Mutating a minibinder against a Burkholderiales NUDIX hydrolase

The target is a NUDIX hydrolase from Burkholderiales, with this sequence: MPDATRLSCGVILLNERDQLLLAHATGSRWWDLPKGLAEPGESPFDAARRELREETGITLDEHGWADLGRHRYRPRKDLHLFTRRVHTRDVCLQDCVCTTSFRHPRSGRMLPEVDAFCWYDPADVPHRCAKAMTALLQDNGLLARALAASGASVAP

The starting minibinder is: MEEEEEKKKYKKKFDEIIKTYDKYMKLYVGDFSEEYEEYKEMLEDLKKNLNEDPEVNPERLKEAAELVFELYREVHNDLR

The two are predicted to dock like this:
């Protein structure tokens, strides 16, 4: 009997203004980090970058990342997070697109998993994210660790 | 006569929404968070509203359907 704890892998992407990228889950009240389940045989780092690409269209190479580790996110679910800094001149949210979709449970219409993207201040997290994500990022200090690991950016 | 038939359709649609909501609440496995309790309270409010005010209200029906979809997304995201 597998008592499998599921592993999701995701990204705290930071810009030069110390804002994080959040993506709006279609139909939900909440914004979330780009994240998703690791595939069999996939390293957490590869899963995090793949999920970023699939949910936002942002493709980044392997340089400039810090590993924030694996953390309990919900009962029987862990989240492994990586963080990297980008500049907003290099990442245009208007070009972001989610390429994964789900079927609406009543109409059958295909909808994107993610339907909006925004840079948010760390102070916005408790107002935009569900309580489990807020606890991880704010109460457990992972967002502060991400900001420290990436260093303070100098405004261009 | 048209009002009676319209009320029957409305109540049937609303009842179907409540049943679907209850189904998704049962799928919201293993998470006894504040959010789970909020959805449980919303379900009880939907049941109360149907019983106490059966007047046709398309906006209320729309809002109830949106709550069902929101809960579906939370269940789906929790599994993802």
């Amino acid at each position: 009997m597998p008592d499998a704890t599921r592993l999701s892998c995701g990204v705290i992407l930071l810009n030069e203004r110390d804002q994080l990228l959040l993506a709006h889950a279609t139909g939900s009240r909440w914004w979330d980090l780009p994240k998703g389940l690791a595939e069999p045989g996939e390293s957490p780092f590869d899963a995090a970058r793949r999920e970023l690409r699939e949910e936002t269209g942002i493709t980044l190479d392997e340089h400039g990342w810090a590993d924030l580790g694996r953390h309990r996110y919900r009962p029987r679910k862990d989240l492994h997070l990586f963080t990297r800094r980008v500049h907003t001149r290099d990442v245009c949210l208007q070009d972001c697109v989610c390429t994964t979709s789900f079927r609406h449970p009543r109409s059958g219409r295909m909808l994107p998993e993610v339907d909006a993207f925004c840079w948010y201040d760390p102070a916005d997290v408790p107002h935009r994210c569900a309580k489990a994500m807020t606890a991880l990022l704010q109460d457990n200090g992972l967002l502060a660790r991400a900001l420290a690991a990436s260093g303070a950016s100098v405004a261009p | 006569m048209e009002e009676e038939e319209e009320k029957k359709k409305y109540k049937k649609k609303f009842d179907e929404i409540i049943k679907t909501y209850d189904k998704y609440m049962k799928l919201y496995v293993g998470d006894f968070s504040e959010e789970y309790e909020e959805y449980k309270e919303m379900l009880e409010d939907l049941k109360k509203n149907l019983n106490e005010d059966p007047e046709v209200n398309p906006e209320r029906l729309k809002e109830a359907a949106e709550l069902v979809f929101e809960l579906y997304r939370e269940v789906h995201n929790d599994l993802r």

Every structure and outcome here is computed by prediction, and none is measured in an assay.

The first design changes the binder's last residue, p.Arg80Glu, and gives a predicted loss. Arg80 forms salt bridges with the target's Glu55 and Glu113 and hydrogen bonds to the backbone of its Lys35. Glutamate loses these and puts a negative charge beside the same acids, so repulsion is a likely cause. The starting design remains the current lead.

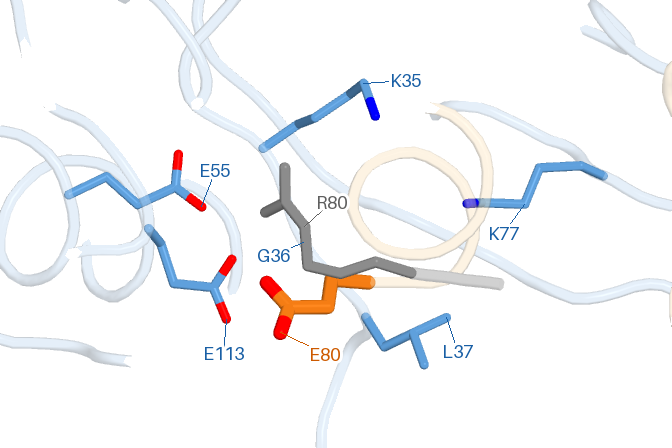
Binder p.Arg80Glu near target Lys35, Glu55 and Glu113, with the old side chain gray, the new one orange and target residues blue. Dashes in these pictures mark polar contacts in a single prediction; the text goes by what most predictions agree on, which may be fewer bonds.

In the binder's third helix, p.Arg73Tyr brings a large predicted loss. Arg73 lies against the target's Thr26, Gly27 and Phe102, hydrogen bonds to the backbones of Thr26 and Glu113, and forms a salt bridge with Glu113. The tyrosine design cannot be placed reliably, so its contacts are unknown, but a neutral ring cannot supply that salt bridge.

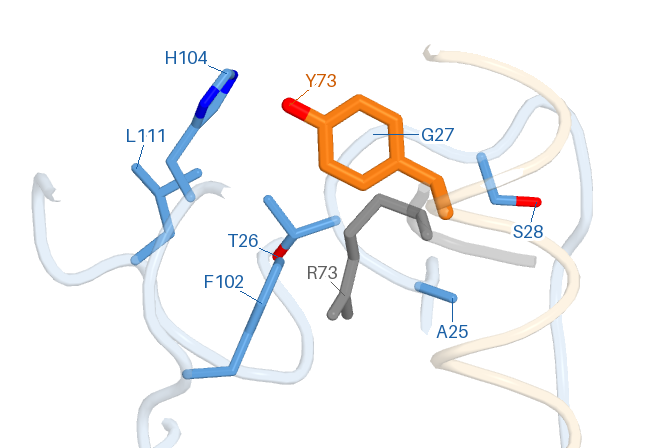
Binder p.Arg73Tyr with target Thr26, Gly27, Phe102 and His104.

With p.Arg73Thr, the prediction is a loss. The binding position is again uncertain. Threonine is short and uncharged, and probably cannot span the distance from the helix to the target's Glu113.

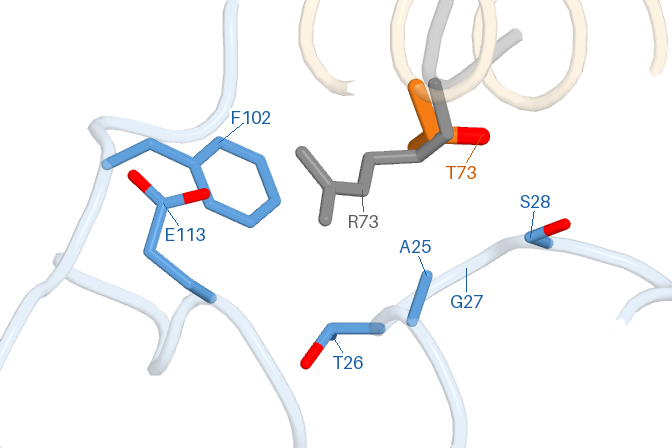
Binder p.Arg73Thr with target Thr26, Gly27, Phe102 and Glu113.

Next comes p.Arg73Asn, a large predicted loss. This design has no dependable placement either. Asparagine can donate hydrogen bonds, but lacks arginine's length and charge. Together, the substitutions suggest that this site needs both reach and a positive tip, so Arg73 stays.

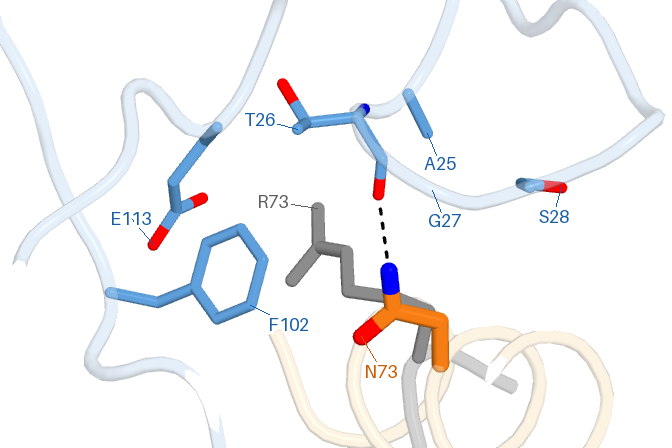
Binder p.Arg73Asn beside target Thr26, Gly27, Phe102 and Glu113.

One helical turn earlier, p.Glu70Tyr produces a predicted loss. Binder Glu70 rests against the target's Ser28 and Arg29. A stiff, bulky ring may fit that loop less well than a flexible chain, although the modelled complex is too uncertain to show it.

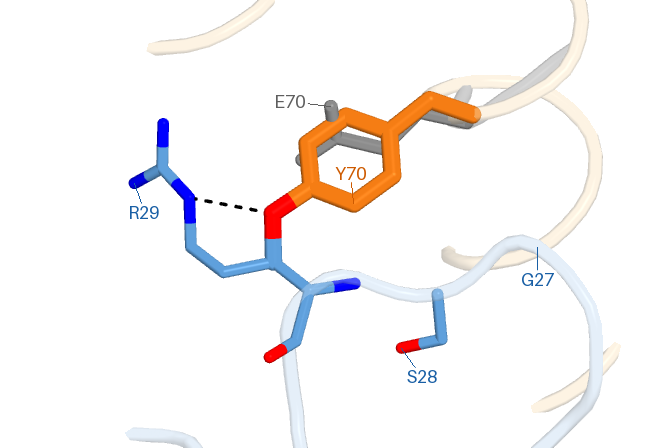
Binder p.Glu70Tyr beside target Gly27, Ser28 and Arg29.

For p.Phe69Ile, the predicted loss is large. Phe69, also in the binder's third helix, nestles among the target's Gly27, Phe102, His104 and Pro105. No trustworthy arrangement emerges with isoleucine, which is hydrophobic but presumably cannot replace a broad, flat face among these rings.

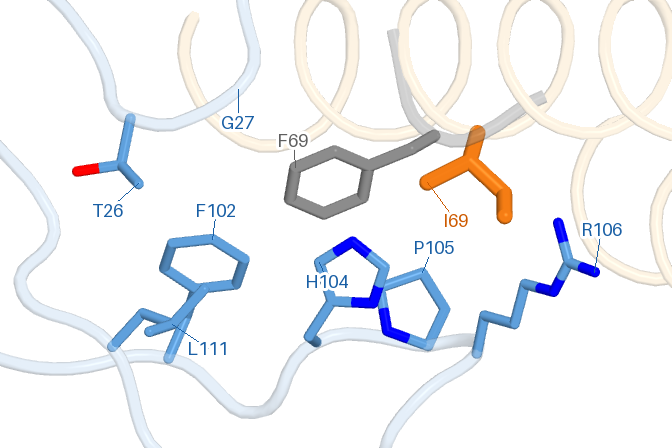
Binder p.Phe69Ile among target Gly27, Phe102, His104 and Pro105.

A large predicted loss also follows p.Phe69Leu. Leucine suits a helix better than isoleucine does, yet the placement is still unresolved. That suggests the target's Phe102 and His104 need more from their partner than hydrophobicity alone.

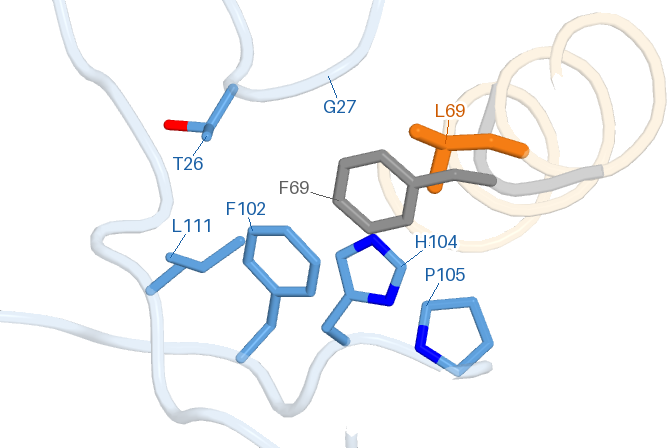
Binder p.Phe69Leu with target Gly27, Phe102, His104 and Pro105.

The p.Phe69Tyr design shows a large predicted loss. It keeps the ring and adds only a hydroxyl, which may crowd the site or be buried without a partner. With the complex poorly defined, neither explanation can be confirmed.

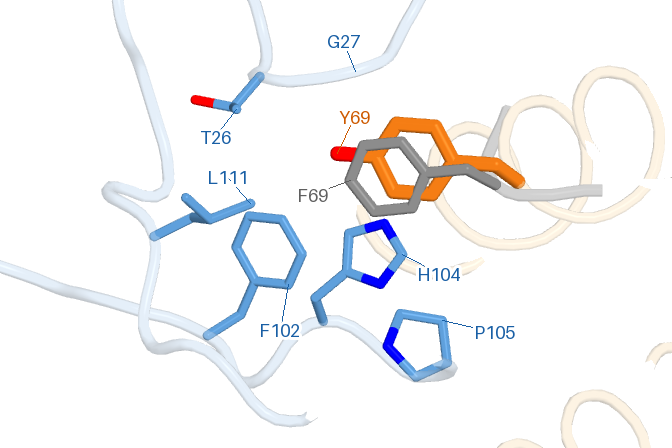
Binder p.Phe69Tyr surrounded by target Gly27, Phe102, His104 and Pro105.

Near the end of the third helix, p.Asn77Asp gives a predicted loss. Binder Asn77 sits against the target's Ala25. Aspartate has nearly the same shape but carries a negative charge, perhaps unwelcome with the target's Asp32 nearby. This is tentative, since the variant has no reliable modelled position.

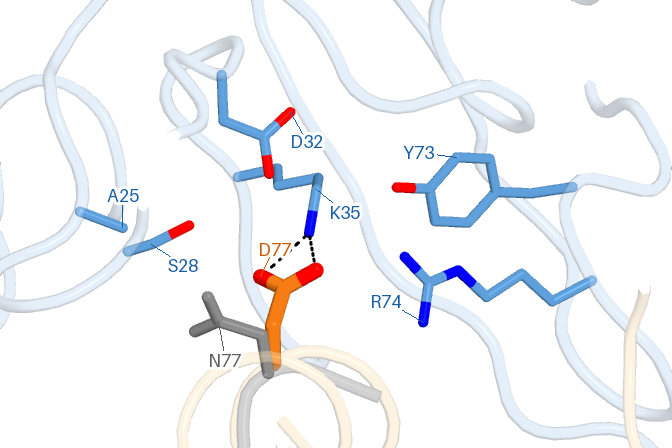
Binder p.Asn77Asp near target Ala25, Asp32 and Lys35.

Back at position 69, p.Phe69Lys comes out as a large predicted loss. Its placement is unclear, but lysine removes the ring and brings a charge to the largely nonpolar patch around the target's Phe102 and Pro105. All the replacements point toward a close fit for phenylalanine. The starting design is still the current lead.

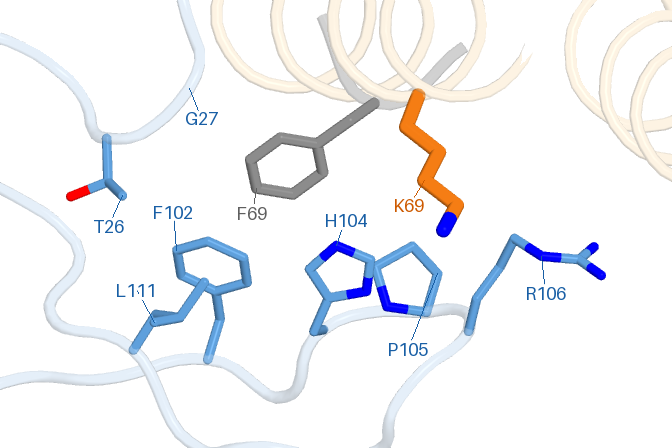
Binder p.Phe69Lys laid onto the earlier design's pose, with target Phe102, His104 and Pro105.

With p.Glu74Ser in the third helix, the prediction is essentially unchanged. Binder Glu74 leans on the target's Trp30, whereas serine hydrogen bonds to Ser28 and the Arg29 backbone. Elsewhere, binder Asp78 approaches the like-charged target Asp32, and binder Arg80 loses its bond to target Ser8 but moves clear of Lys35's positive charge. These changes may cancel out, and Glu74 stays.

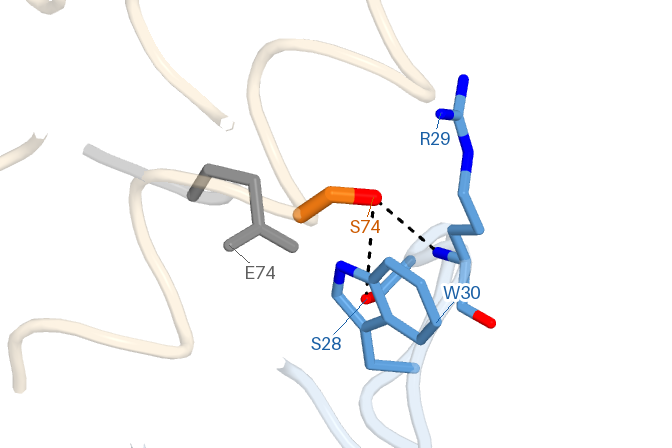
Binder p.Glu74Ser with target Ser28, Arg29 and Trp30.

At the binder's tail, p.Arg80Gln is a predicted loss. The complex cannot be modelled with confidence, but neutral glutamine cannot form salt bridges with the target's Glu55 and Glu113. Since both a neutral and an acidic replacement lose ground, the positive charge itself probably matters.

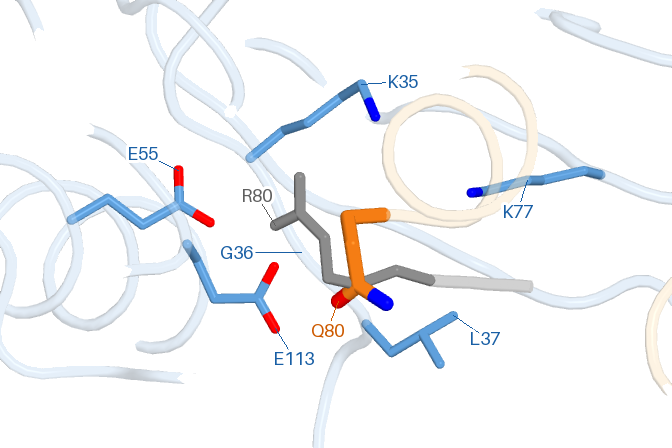
Binder p.Arg80Gln near target Lys35, Glu55 and Glu113.

Next door, p.Leu79Asp makes no appreciable predicted difference. Binder Leu79 only grazes the target's Arg6, Leu37 and Lys77, while aspartate forms a salt bridge with Arg6. However, the bridges from binder Asp78 to target Arg74 and from binder Arg80 to target Glu113 disappear. The new pairing seems to come at its neighbors' expense, and the mutation is not kept.

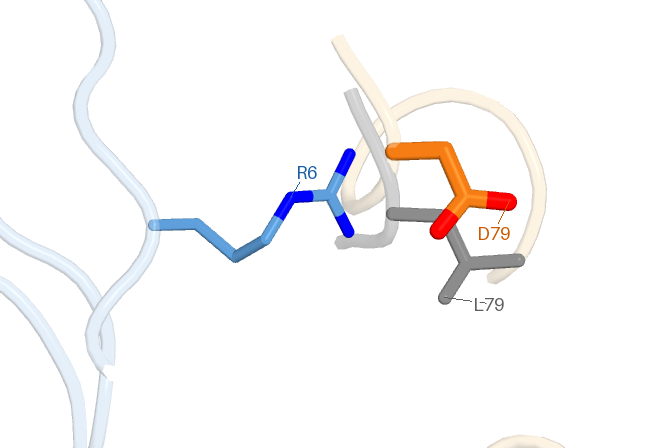
Binder p.Leu79Asp with target Arg6.

The p.Glu70Met design gives a predicted gain. Methionine touches the same target residues as glutamate, Ser28 and Arg29. Flexible and nonpolar, it may lie along the hydrocarbon part of Arg29 more comfortably than either an acid or a rigid tyrosine. Binder Asp31 also picks up hydrogen bonds with target Arg74 and Arg76, while binder Arg80 loses its bond to the Lys35 backbone, so the effect may not be purely local. This becomes the current lead.

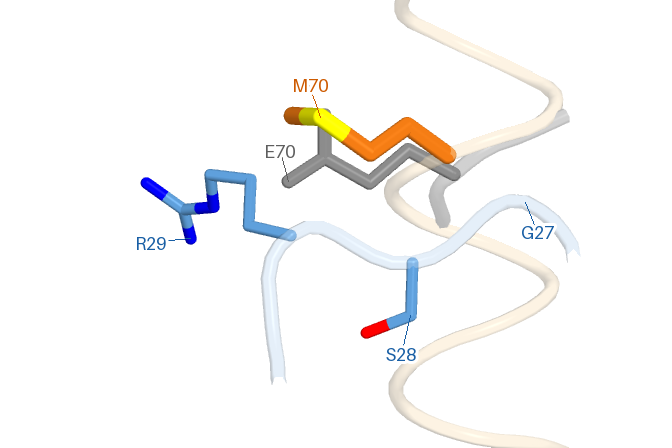
Binder p.Glu70Met beside target Gly27, Ser28 and Arg29.

In a binder loop, p.Asn57Ser leaves the prediction about level. Neither side chain makes lasting contact with the target. Binder Arg80 regains its bond to target Lys35, and binder Asp31 loses its hydrogen bonds to target Arg74 and Arg76, with little net effect. The current lead keeps Asn57.

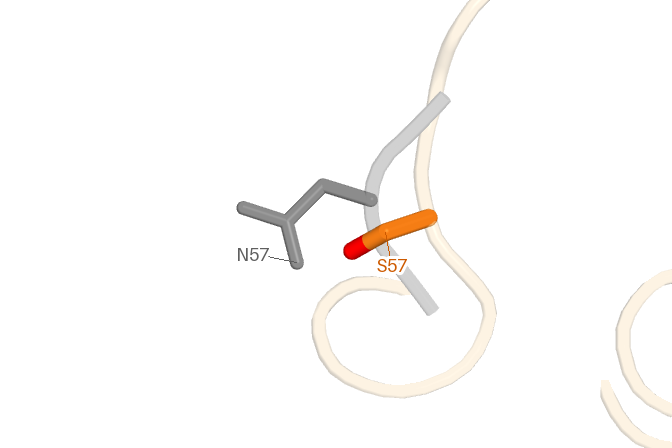
Binder p.Asn57Ser, with no target residue close enough to draw.

In the first helix, p.Ile17Met yields a predicted gain. Binder Ile17 has no consistent contact with the target, but the longer methionine reaches Pro105 and Arg106. Binder Lys13 and Glu16 now meet Arg106 too, and binder Thr20 meets Pro105, although binder Asp31 lets go of target Arg74 and Arg76. The broader contact between this helix and the target loop plausibly explains the result. The current lead now carries Met17 and Met70.

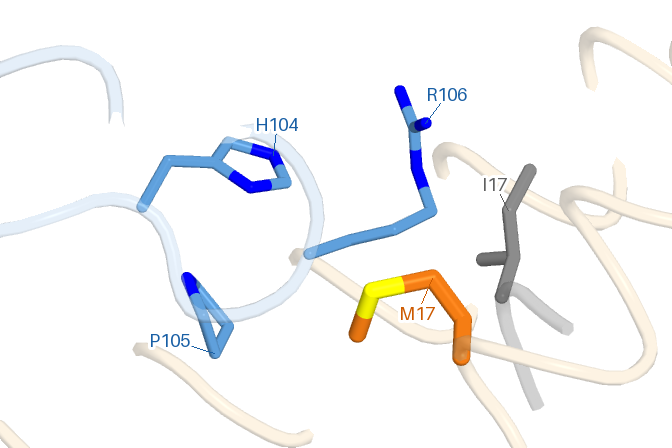
Binder p.Ile17Met with target His104, Pro105 and Arg106, the old binder laid onto the new pose.

For p.Asp31Glu, in the loop after the first helix, the predicted result holds steady. Binder Asp31 no longer engages the target consistently, and the longer glutamate does not either. A hydrogen bond from binder Glu74 to target Ser28 drops out at no evident cost. Asp31 stays.

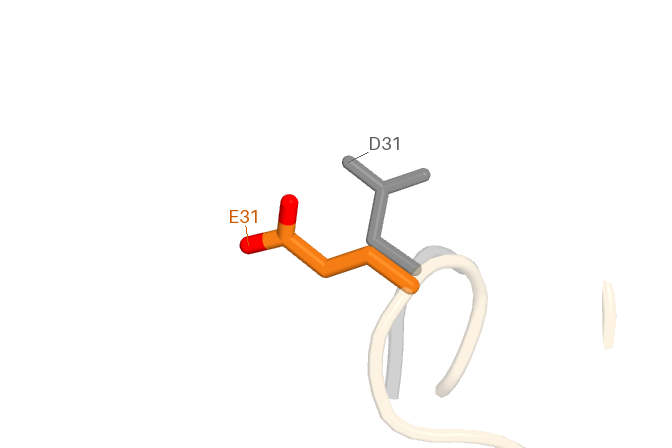
Binder p.Asp31Glu, with no target residue within drawing range.

Restoring the original residue with p.Met70Glu causes a large predicted loss. Glutamate forms a salt bridge with the target's Arg29 but gives up methionine's contact with Ser28. Binder Glu74 loses its bond to the Arg29 backbone, and binder Glu16 and Thr20 slip off target Arg106 and Pro105. Binder Phe69 and Arg73 do add contacts with target Gly27 and Thr26, apparently not enough to compensate. Met70 may help seat the first helix as well as its own, and it remains in the current lead.

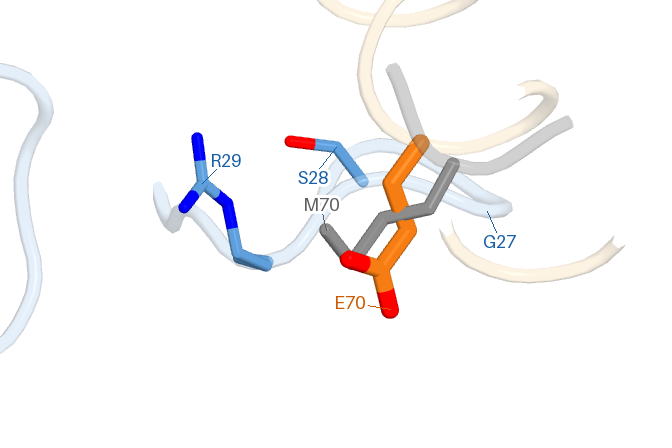
Binder p.Met70Glu with target Gly27, Ser28 and Arg29.

One turn along from Met17, p.Thr20Ile gives a predicted gain. Binder Thr20 touches the target's Pro105, whereas isoleucine contacts both Pro105 and Arg106. Trading the hydroxyl for more hydrocarbon probably suits the proline ring and the arginine's nonpolar stem, even though binder Glu74 loses a hydrogen bond to target Ser28. This design becomes the current lead.

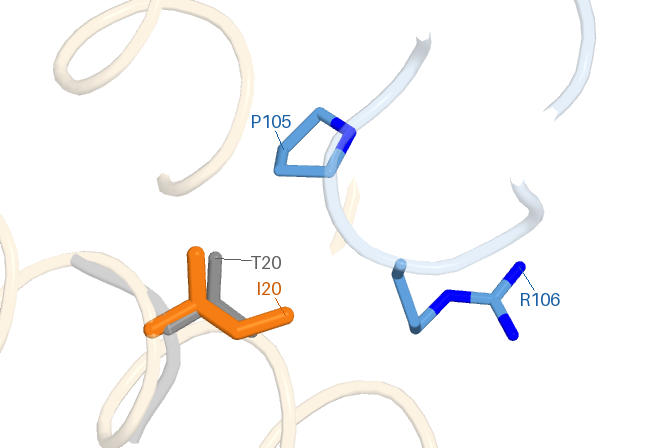
Binder p.Thr20Ile beside target Pro105 and Arg106.

The best design overall combines p.Ile17Met, p.Thr20Ile and p.Glu70Met. It shows a large predicted gain over the start, and its interface is modelled with confidence.

Its sequence is: MEEEEEKKKYKKKFDEMIKIYDKYMKLYVGDFSEEYEEYKEMLEDLKKNLNEDPEVNPERLKEAAELVFMLYREVHNDLR

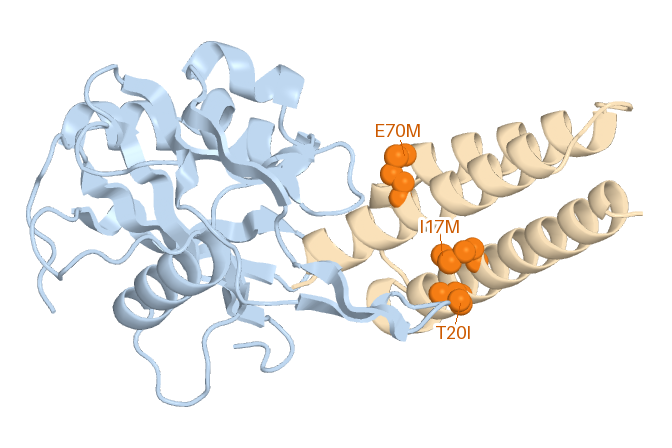
The whole final complex, target pale blue and binder pale orange, with the side chains changed by p.Ile17Met, p.Thr20Ile and p.Glu70Met as orange spheres.

For this target, the predictions favor a binder anchored by its third helix and tail. Position 69 wants phenylalanine against the target's Phe102, His104 and Pro105. Position 73 wants arginine, reaching the target's Thr26 backbone and Glu113, and position 80 wants a positive side chain for target Glu55 and Glu113. Asparagine is preferred to aspartate at 77, and in the final model it hydrogen bonds to target Asp32. Binder Glu35 and Asp78 both pair with target Arg74 there, though neither is tested by mutation.

Around that core, the predictions favor nonpolar side chains: flexible methionine at 70 along target Ser28 and Arg29, and methionine at 17 with isoleucine at 20 over target Pro105 and Arg106. The substitutions tried at binder positions 31, 57, 74 and 79 make little difference. The predictions argue against replacing Phe69 even with close relatives, removing the charge at 73 or 80, and putting tyrosine or glutamate at 70. They also caution against choosing an acid just because a target arginine is near, since the salt bridges made from positions 70 and 79 bring no predicted gain.